The binder, an antibody Fv, covers a surface of helices, strands and loops on the RNA-binding protein KhpA from Borreliella burgdorferi. Arginines dot this surface, alongside acidic and aliphatic side chains.

Target sequence: MKEYGNEIELIEFIVKSLVDKEDEVKLNVIEGEKSTILELRVSQSDVGKIIGRRGRIARAIRTLLGACAAKTNRRVQLEILD

Starting design: VH: QVQLQESGPGLVKPSETLSLTCTVSGFSVSNYALHWVRQAPGKGLEWLGVIYSDEYTEYNTPFTSRLTISVDTSKNQFSLKLSSVTAADTAVYYCARSASEYFGHWGQGTLVTVSS VL: EIVLTQSPDFQSVTPKEKVTITCRASQSVDDNLHWYQQKPDQSPKLLIKHAFILNSGIPSRFSGSGSGTDFTLTINSLEAEDAATYYCQQTESLPYTFGQGTKLEIK

The predicted pose of the binder on its target:
């Protein structure tokens, strides 16, 4: 479906801009009945860059995803796998 | 395999400094947020503070004048120093790791008793 | 600081029953509410992250719901090994805080 395809592209663009090891960025989509979970993996050495102090970077990314999901009437949650 | 293990003296005298070390394996201390949490006997969990991957620290308000969290990257360890302890500081002390702010990996905990 | 109040403090339950534990936050924590299980003499174990996401390796009888200020942990069919103390934790703002805990015992 193109709707979560746009969200995947958004996450990949942002994350690849923040990390050192772009080729280790992986997204997996888990479709639920009422929501979609985007599972993000990055290199272990890049995890801190995606999270940020007090989680500020991860939260900014989740805020943008929430705005995109509202546009598509879908709840989308980002899970950063550590 | 991700592991965290607390170590340090189990008995500390009042007014002295409580000093603990968390030794980790399966990851580098420089890549994650690292926390200390304590639990007084029979009580709930209390978050003490965090050190981030850039070594910036945040401490829970009651501890800002007494607590220091630091990291030793060469030994893959991080530590806690709590000065001027009293009996109220008797607790099991846990180290923990976070990425997405929740604590997915915990040490086994170490009991520290503050007593004359 | 955000206070988390759990209910009940203690519950004695029969195996295979549905168990519900609540956590109320003094202000909104959005989805930044997590659940832990702690058995005697053990460290806490993460069960539910971000209000509703089951942590890897946790049995599907556990589930979480809620957002904002009112959250629920549900054990759909209680097993004997679920006897433990359960804590909610918020990470919306510093300092991070935990609820006071809910102790479940088996009848």
């Amino acid at each position: 479906m193109k709707e979560y395809g746009n969200e995947i592209e958004l996450i990949e663009f942002i994350v690849k801009s923040l990390v050192d090891k772009e080729d280790e960025v992986k997204l997996n989509v888990i479709e639920g009945e009422k929501s979609t979970i985007l599972e993000l993996r990055v290199s272990q050495s890049d995890v801190g860059k995606i999270i940020g102090r007090r989680g500020r970077i991860a939260r900014a990314i989740r805020t943008l995803l929430g705005a995109c999901a509202a546009k598509t009437n879908r709840r989308v949650q980002l899970e950063i796998l550590d | 395999q991700v592991q965290l293990q607390e170590s340090g003296p189990g008995l500390v005298k009042p007014s002295e400094t409580l000093s603990l070390t968390c030794t980790v394996s399966g990851f580098s201390v420089s890549n994650y947020a690292l926390h200390w949490v304590r639990q007084a006997p029979g009580k709930g969990l209390e978050w003490l503070g965090v050190i981030y991957s850039d070594e910036y620290t945040e401490y829970n308000t009651p501890f800002t004048s007494r607590l220091t969290i630091s990291v030793d990257t060469s030994k893959n360890q991080f530590s806690l120093k709590l000065s001027s302890v009293t009996a109220a500081d008797t607790a099991v002390y846990y180290c923990a790791r976070s990425a997405s702010e929740y604590f997915g990996h915990w040490g086994q905990g170490t009991l520290v008793t503050v007593s004359s | 600081e955000i206070v988390l109040t759990q209910s009940p403090d203690f519950q004695s339950v029969t195996p295979k029953e549905k168990v519900t534990i609540t956590c109320r936050a003094s202000q909104s924590v959005d989805d930044n509410l997590h659940w832990y299980q702690q058995k005697p003499d053990q460290s806490p174990k993460l069960l539910i992250k971000h209000a509703f996401i089951l942590n890897s390796g946790i049995p599907s009888r556990f589930s979480g719901s809620g957002s904002g200020t009112d959250f629920t942990l549900t054990i759909n069919s209680l097993e004997a090994e679920d006897a433990a103390t359960y804590y909610c934790q918020q990470t919306e703002s510093l300092p991070y805080t935990f609820g006071q805990g809910t102790k479940l015992e088996i009848k």

All changes in binding, like the structures behind them, are computed rather than measured. Numbering is sequential along each chain. Binder residues carry the label VH or VL; unlabelled residues are the target's.

## Mutant 1

Q: What do VH E101D and VL D31E do to the starting design?

A: They bring a predicted loss. The shorter VH D101 gives up a salt bridge to R59, and VH Y52 loses contacts with R53 and R54. This may outweigh the new hydrogen bond from VL E31 to Q77.

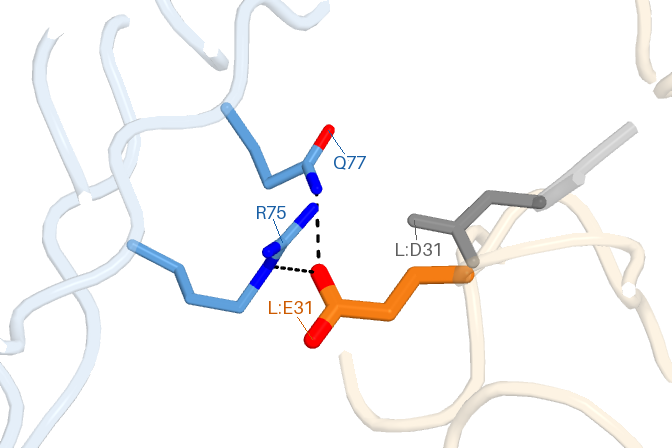
VL D31E beside R75 and Q77, with the old side chain gray, the new one orange and target residues blue. In every panel, a dashed line is a polar contact in that particular model; a bond that most other predictions lack is treated as absent in the text.

## Mutant 2

Q: How does VH S100V fare in CDR-H3?

A: It underperforms the starting design in silico. Valine rests against I80 but lacks the hydroxyl to keep serine's hydrogen bond with that backbone. The salt bridge from VH R97 to D82 also goes.

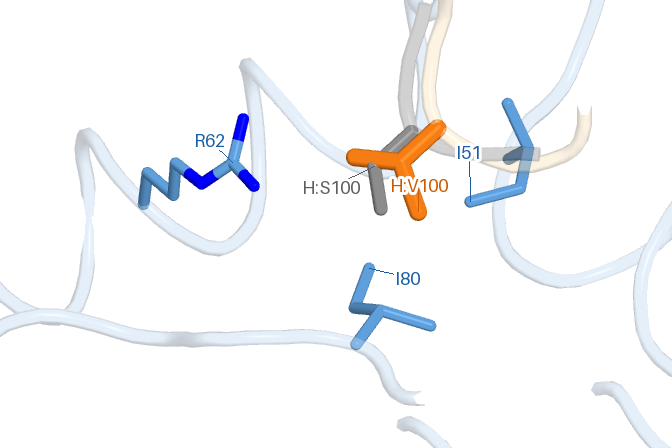
VH S100V with I51, R62 and I80.

## Mutant 3

Q: What if VH E55G accompanies VH E101D?

A: This mutant is expected to be a stronger binder and becomes the current lead. The contacts do not clearly explain why, since neither new residue holds the target steadily. Elsewhere, E79 gains contacts with VL H50 and VL I53 but loses its salt bridge to VL K49.

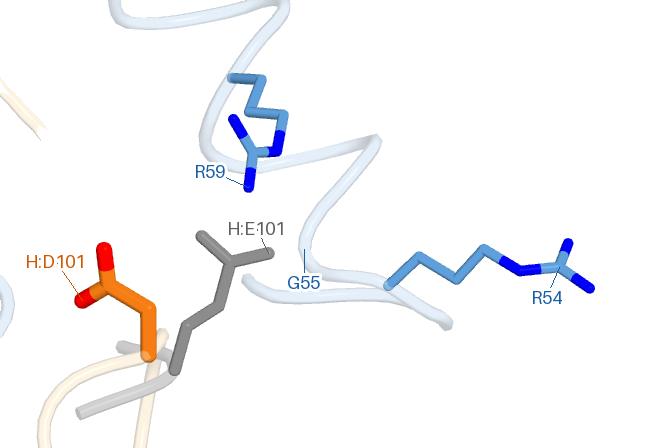
VH E101D with the target's R54, G55 and R59.

## Mutant 4

Q: What comes of adding VH A99L and VL D31E?

A: A predicted gain, and both are carried forward. Leucine nestles against V47, I51 and D82, which alanine only grazes, plausibly burying more nonpolar surface. The longer VL E31 keeps the R75 salt bridge and adds a hydrogen bond to Q77. Neither edit can take sole credit.

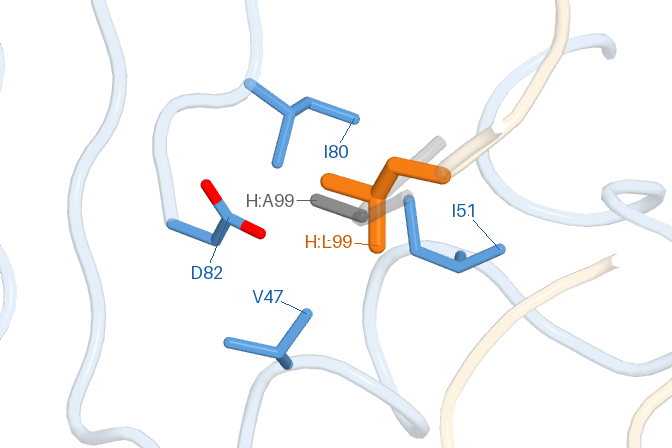
VH A99L with V47, I51, I80 and D82.

## Mutant 5

Q: How does VH D101Y compare with the current lead?

A: It is expected to be a much weaker binder. In the current lead, the aspartate forms a salt bridge with R62. Bulky, neutral tyrosine only brushes R62, Q77 and L78, and the binder sits differently on the target.

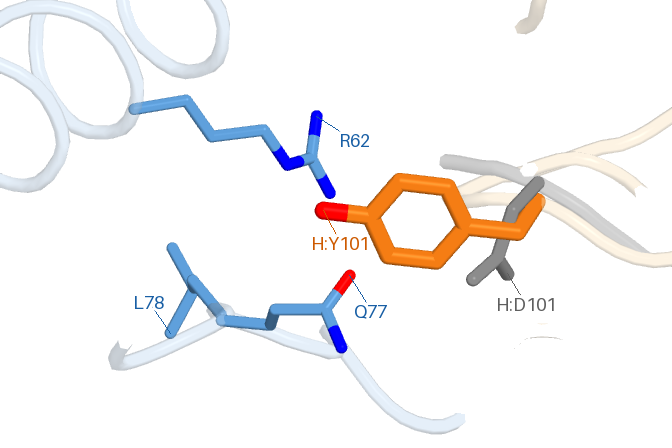
VH D101Y with R62, Q77 and L78, the old binder overlaid on the new pose.

## Mutant 6

Q: What does VH S100V do in this background?

A: It outperforms the current lead in silico and is kept. Serine here lacks the I80 hydrogen bond, so valine may have less to lose; it retains I51 and adds A58. VL H50 gains a hydrogen bond to R62, while R59 trades VL E92 for VL Y96. An edit's value can depend on its neighbours.

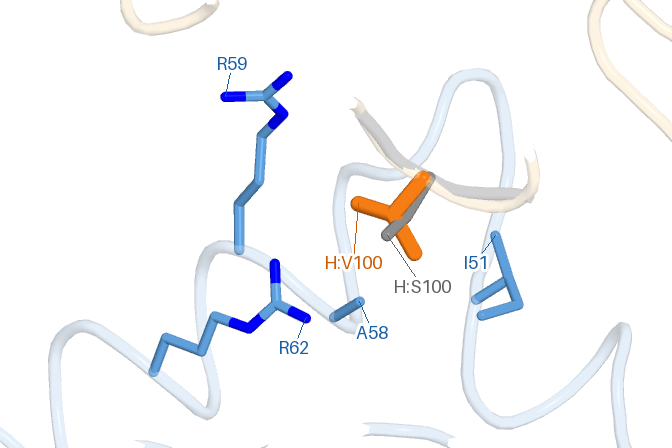
VH S100V with I51, A58, R59 and R62.

## Mutant 7

Q: What about VH G55E with VL F52W?

A: Predicted binding is about level, so the current lead stays. VH position 55 makes no lasting contact either way. Tryptophan covers the same residues as phenylalanine (S35, I37, R75 and Q77), while VL E31 loses its bonds to R75 and Q77.

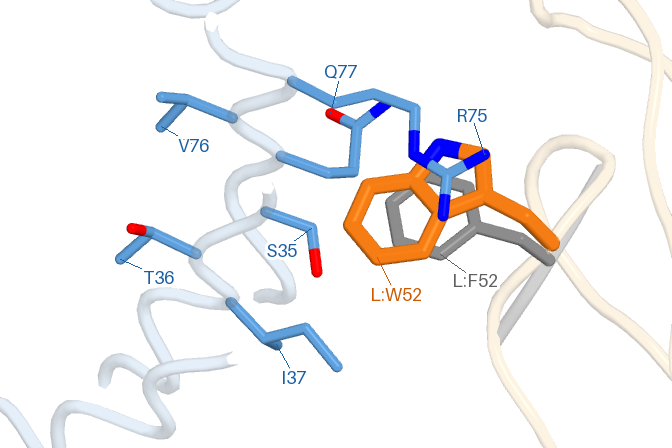
VL F52W with S35, I37, R75 and Q77.

## Mutant 8

Q: How do VH R97H and VH L99W fare?

A: They underperform heavily in silico. Histidine drops arginine's faint contact with D82. Tryptophan spreads onto V47, I80 and L81, but VH Y32 lets go of D82 and VH D54 loses its R54 salt bridge. The large ring may disturb the surrounding fit.

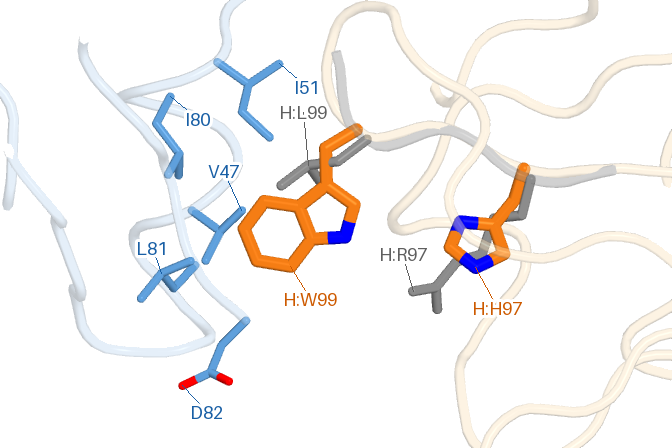
VH L99W and VH R97H with V47, I51, I80, L81 and D82.

## Mutant 9

Q: What follows from VL H50G in CDR-L2?

A: A predicted loss follows. Histidine hydrogen-bonds to R62 and lies against Q77, whereas glycine only skims Q77. The side chain seems useful for spanning helix and strand.

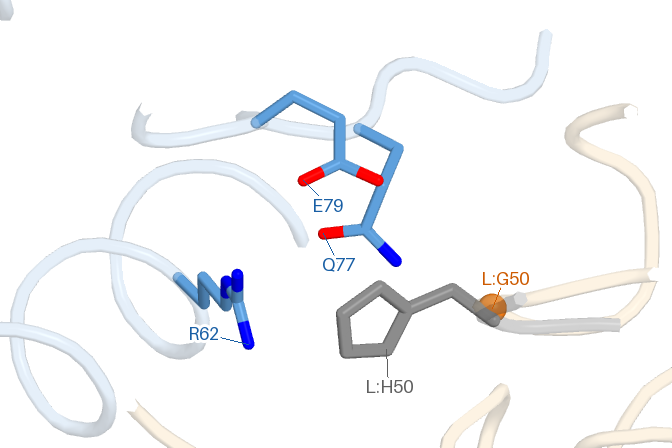
VL H50G with R62, Q77 and E79.

## Mutant 10

Q: And VH D54T with VL H50Q?

A: This mutant is expected to be a far weaker binder. Glutamine preserves the R62 and Q77 contacts, but threonine cannot form a salt bridge with R54. The lost charge is a plausible cause, although VH E58 picks up R54 and neither edit is tested alone.

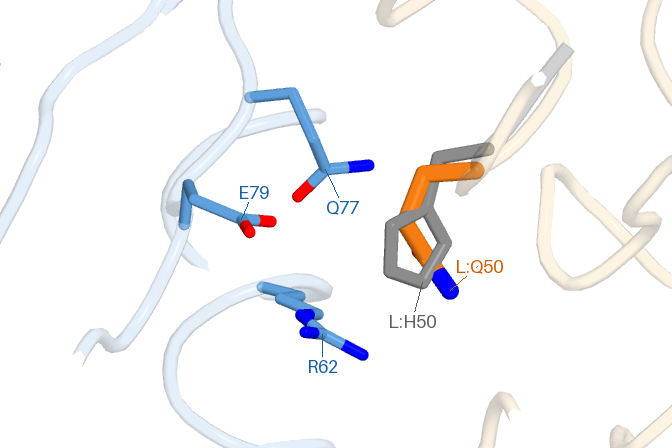
VL H50Q with R62, Q77 and E79.

## Mutant 11

Q: What do VH L99A and VL L94E yield?

A: A large predicted loss. VL E94 gains a salt bridge to R54 as VH D54 loses its own. Alanine scarcely reaches I51, and VH V100 also slips off it, suggesting a loosened hydrophobic patch.

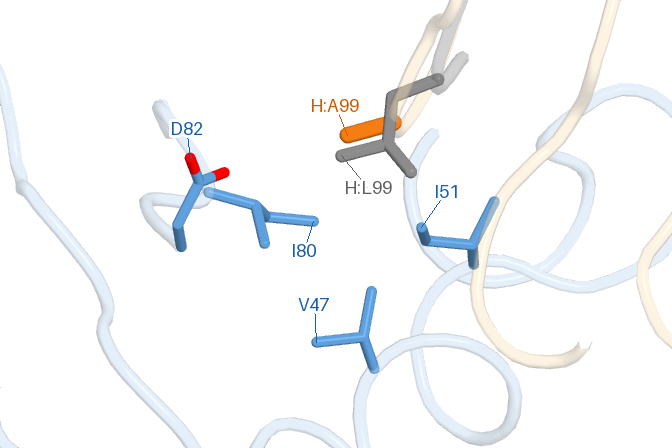
VH L99A with V47, I51, I80 and D82.

## Mutant 12

Q: What if VH L99A is paired with VL F52W?

A: The pair underperforms by a wide margin in silico. Tryptophan finds no new partners, alanine gives up close contact with I51 and D82, and VH Y32 loses D82. Since VL F52W belongs to a neutral pair in mutant 7, the alanine is the likelier cause.

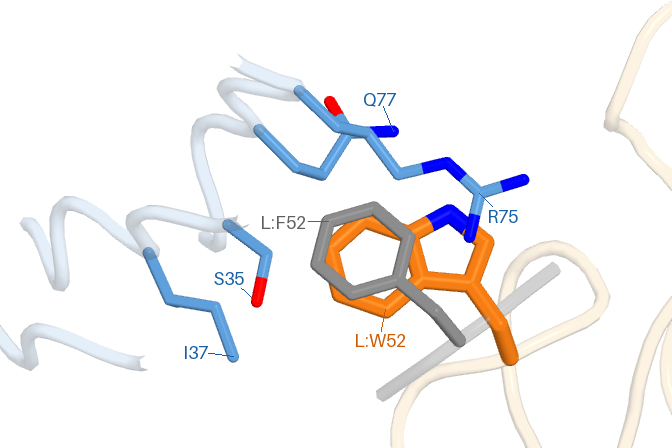
VL F52W with S35, I37, R75 and Q77.

## Mutant 13

Q: How do VH L99I and VL T91W compare with the current lead?

A: The predicted loss is large. VL W91 keeps the backbone hydrogen bond to R59. Isoleucine, branched nearer the backbone than leucine, leaves I51 for I80 and L81. Shape may matter as well as hydrophobicity, though the tryptophan could also contribute.

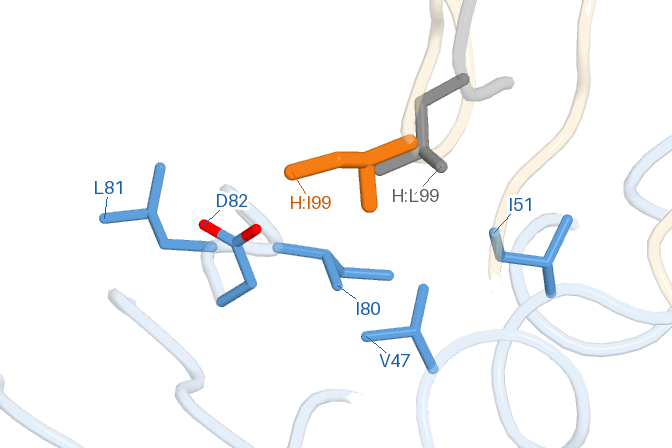
VH L99I with V47, I51, I80, L81 and D82.

## Mutant 14

Q: What happens with VH L99A and VH V100T?

A: A much weaker binder is expected. Alanine keeps D82 but loses I51, while threonine keeps I51 and swaps A58 for I80. A smaller, more polar pair probably suits this nonpolar patch less well.

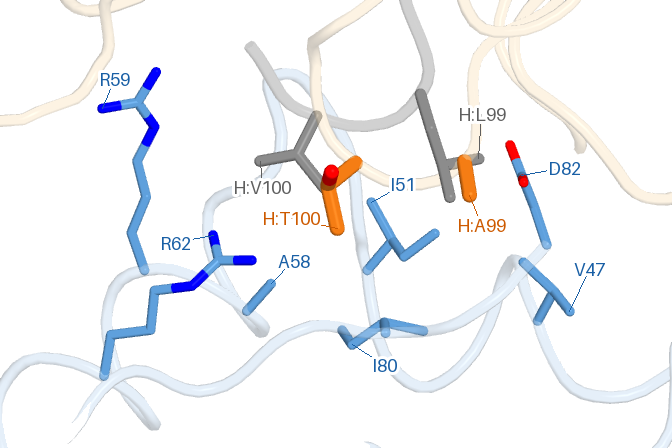
VH V100T and VH L99A with I51, A58, I80 and D82.

## Mutant 15

Q: What is the effect of VL E31Q with the framework edit VL K49Y?

A: A steep predicted loss. Glutamine still hydrogen-bonds to Q77 and tyrosine still touches E79, but the salt bridges to R75 and E79 vanish. Complementary charge appears to matter at one or both sites.

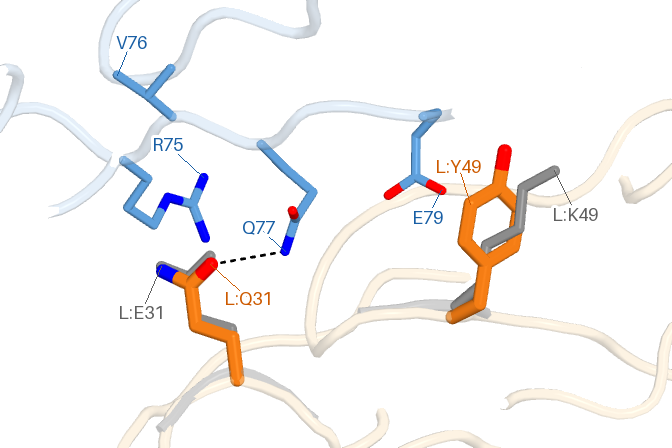
VL E31Q and VL K49Y with R75, V76, Q77 and E79.

## Mutant 16

Q: How does VH D54Y fare in CDR-H2?

A: It probably underperforms in silico. Tyrosine replaces the R54 salt bridge with a hydrogen bond to that residue's backbone and contact with R53. Although VH E58 now pairs with R54, an acid at VH position 54 may better suit this basic loop.

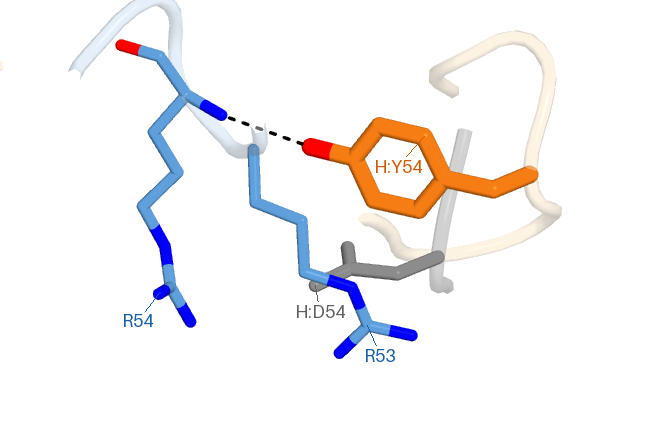
VH D54Y with R53 and R54.

## Mutant 17

Q: What do VL F52W and VL Y96L do together?

A: They give a slight predicted loss. Tryptophan again keeps the same partners, while leucine cannot supply tyrosine's hydrogen bond to R59. Salt bridges from VH D54 to R54 and from VL E31 to R75 also disappear, which may contribute.

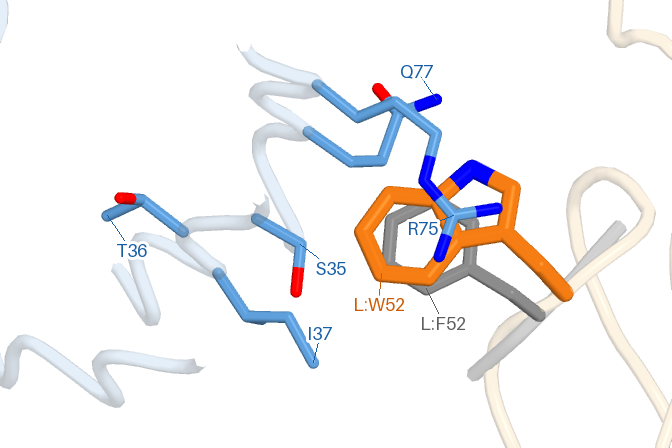
VL F52W with S35, T36, I37, R75 and Q77.

## What KhpA wants from a binder

The best design is mutant 6, expected to be a far stronger binder than the start. It carries VH E55G, VH A99L, VH S100V, VH E101D and VL D31E.

Final design: VH: QVQLQESGPGLVKPSETLSLTCTVSGFSVSNYALHWVRQAPGKGLEWLGVIYSDGYTEYNTPFTSRLTISVDTSKNQFSLKLSSVTAADTAVYYCARSLVDYFGHWGQGTLVTVSS VL: EIVLTQSPDFQSVTPKEKVTITCRASQSVDENLHWYQQKPDQSPKLLIKHAFILNSGIPSRFSGSGSGTDFTLTINSLEAEDAATYYCQQTESLPYTFGQGTKLEIK

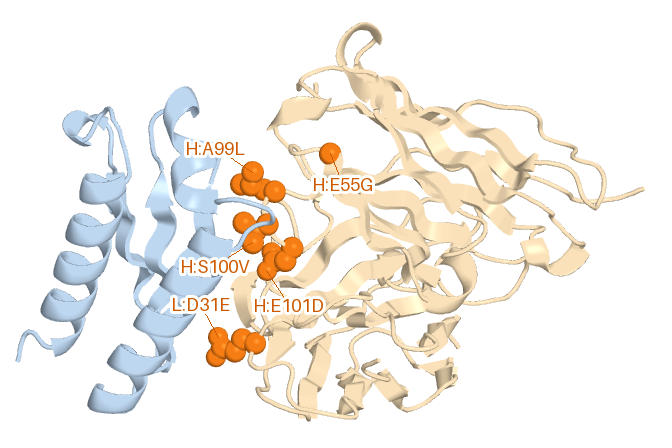
The final complex, with the target pale blue, the binder pale orange and side chains that differ from the start as orange spheres.

The predictions favor aliphatic side chains over I51: leucine at VH 99 and, with the other retained edits in place, valine at VH 100. Around them they favor complementary charges, with acids at VH 54, VH 101 and VL 31 facing R54, R62 and R75, and lysine at VL 49 facing E79. Hydrogen-bonding rings complete the modelled interface: VH Y32 to D82, VH Y102 to E79, VL H50 to R62 and VL Y96 to R59. Phenylalanine appears sufficient at VL 52.

The predictions argue against neutralizing those charges or removing the side chain at VL 50. They also disfavor every mutant that replaces VH L99 with alanine, isoleucine or tryptophan, though each carries a second edit.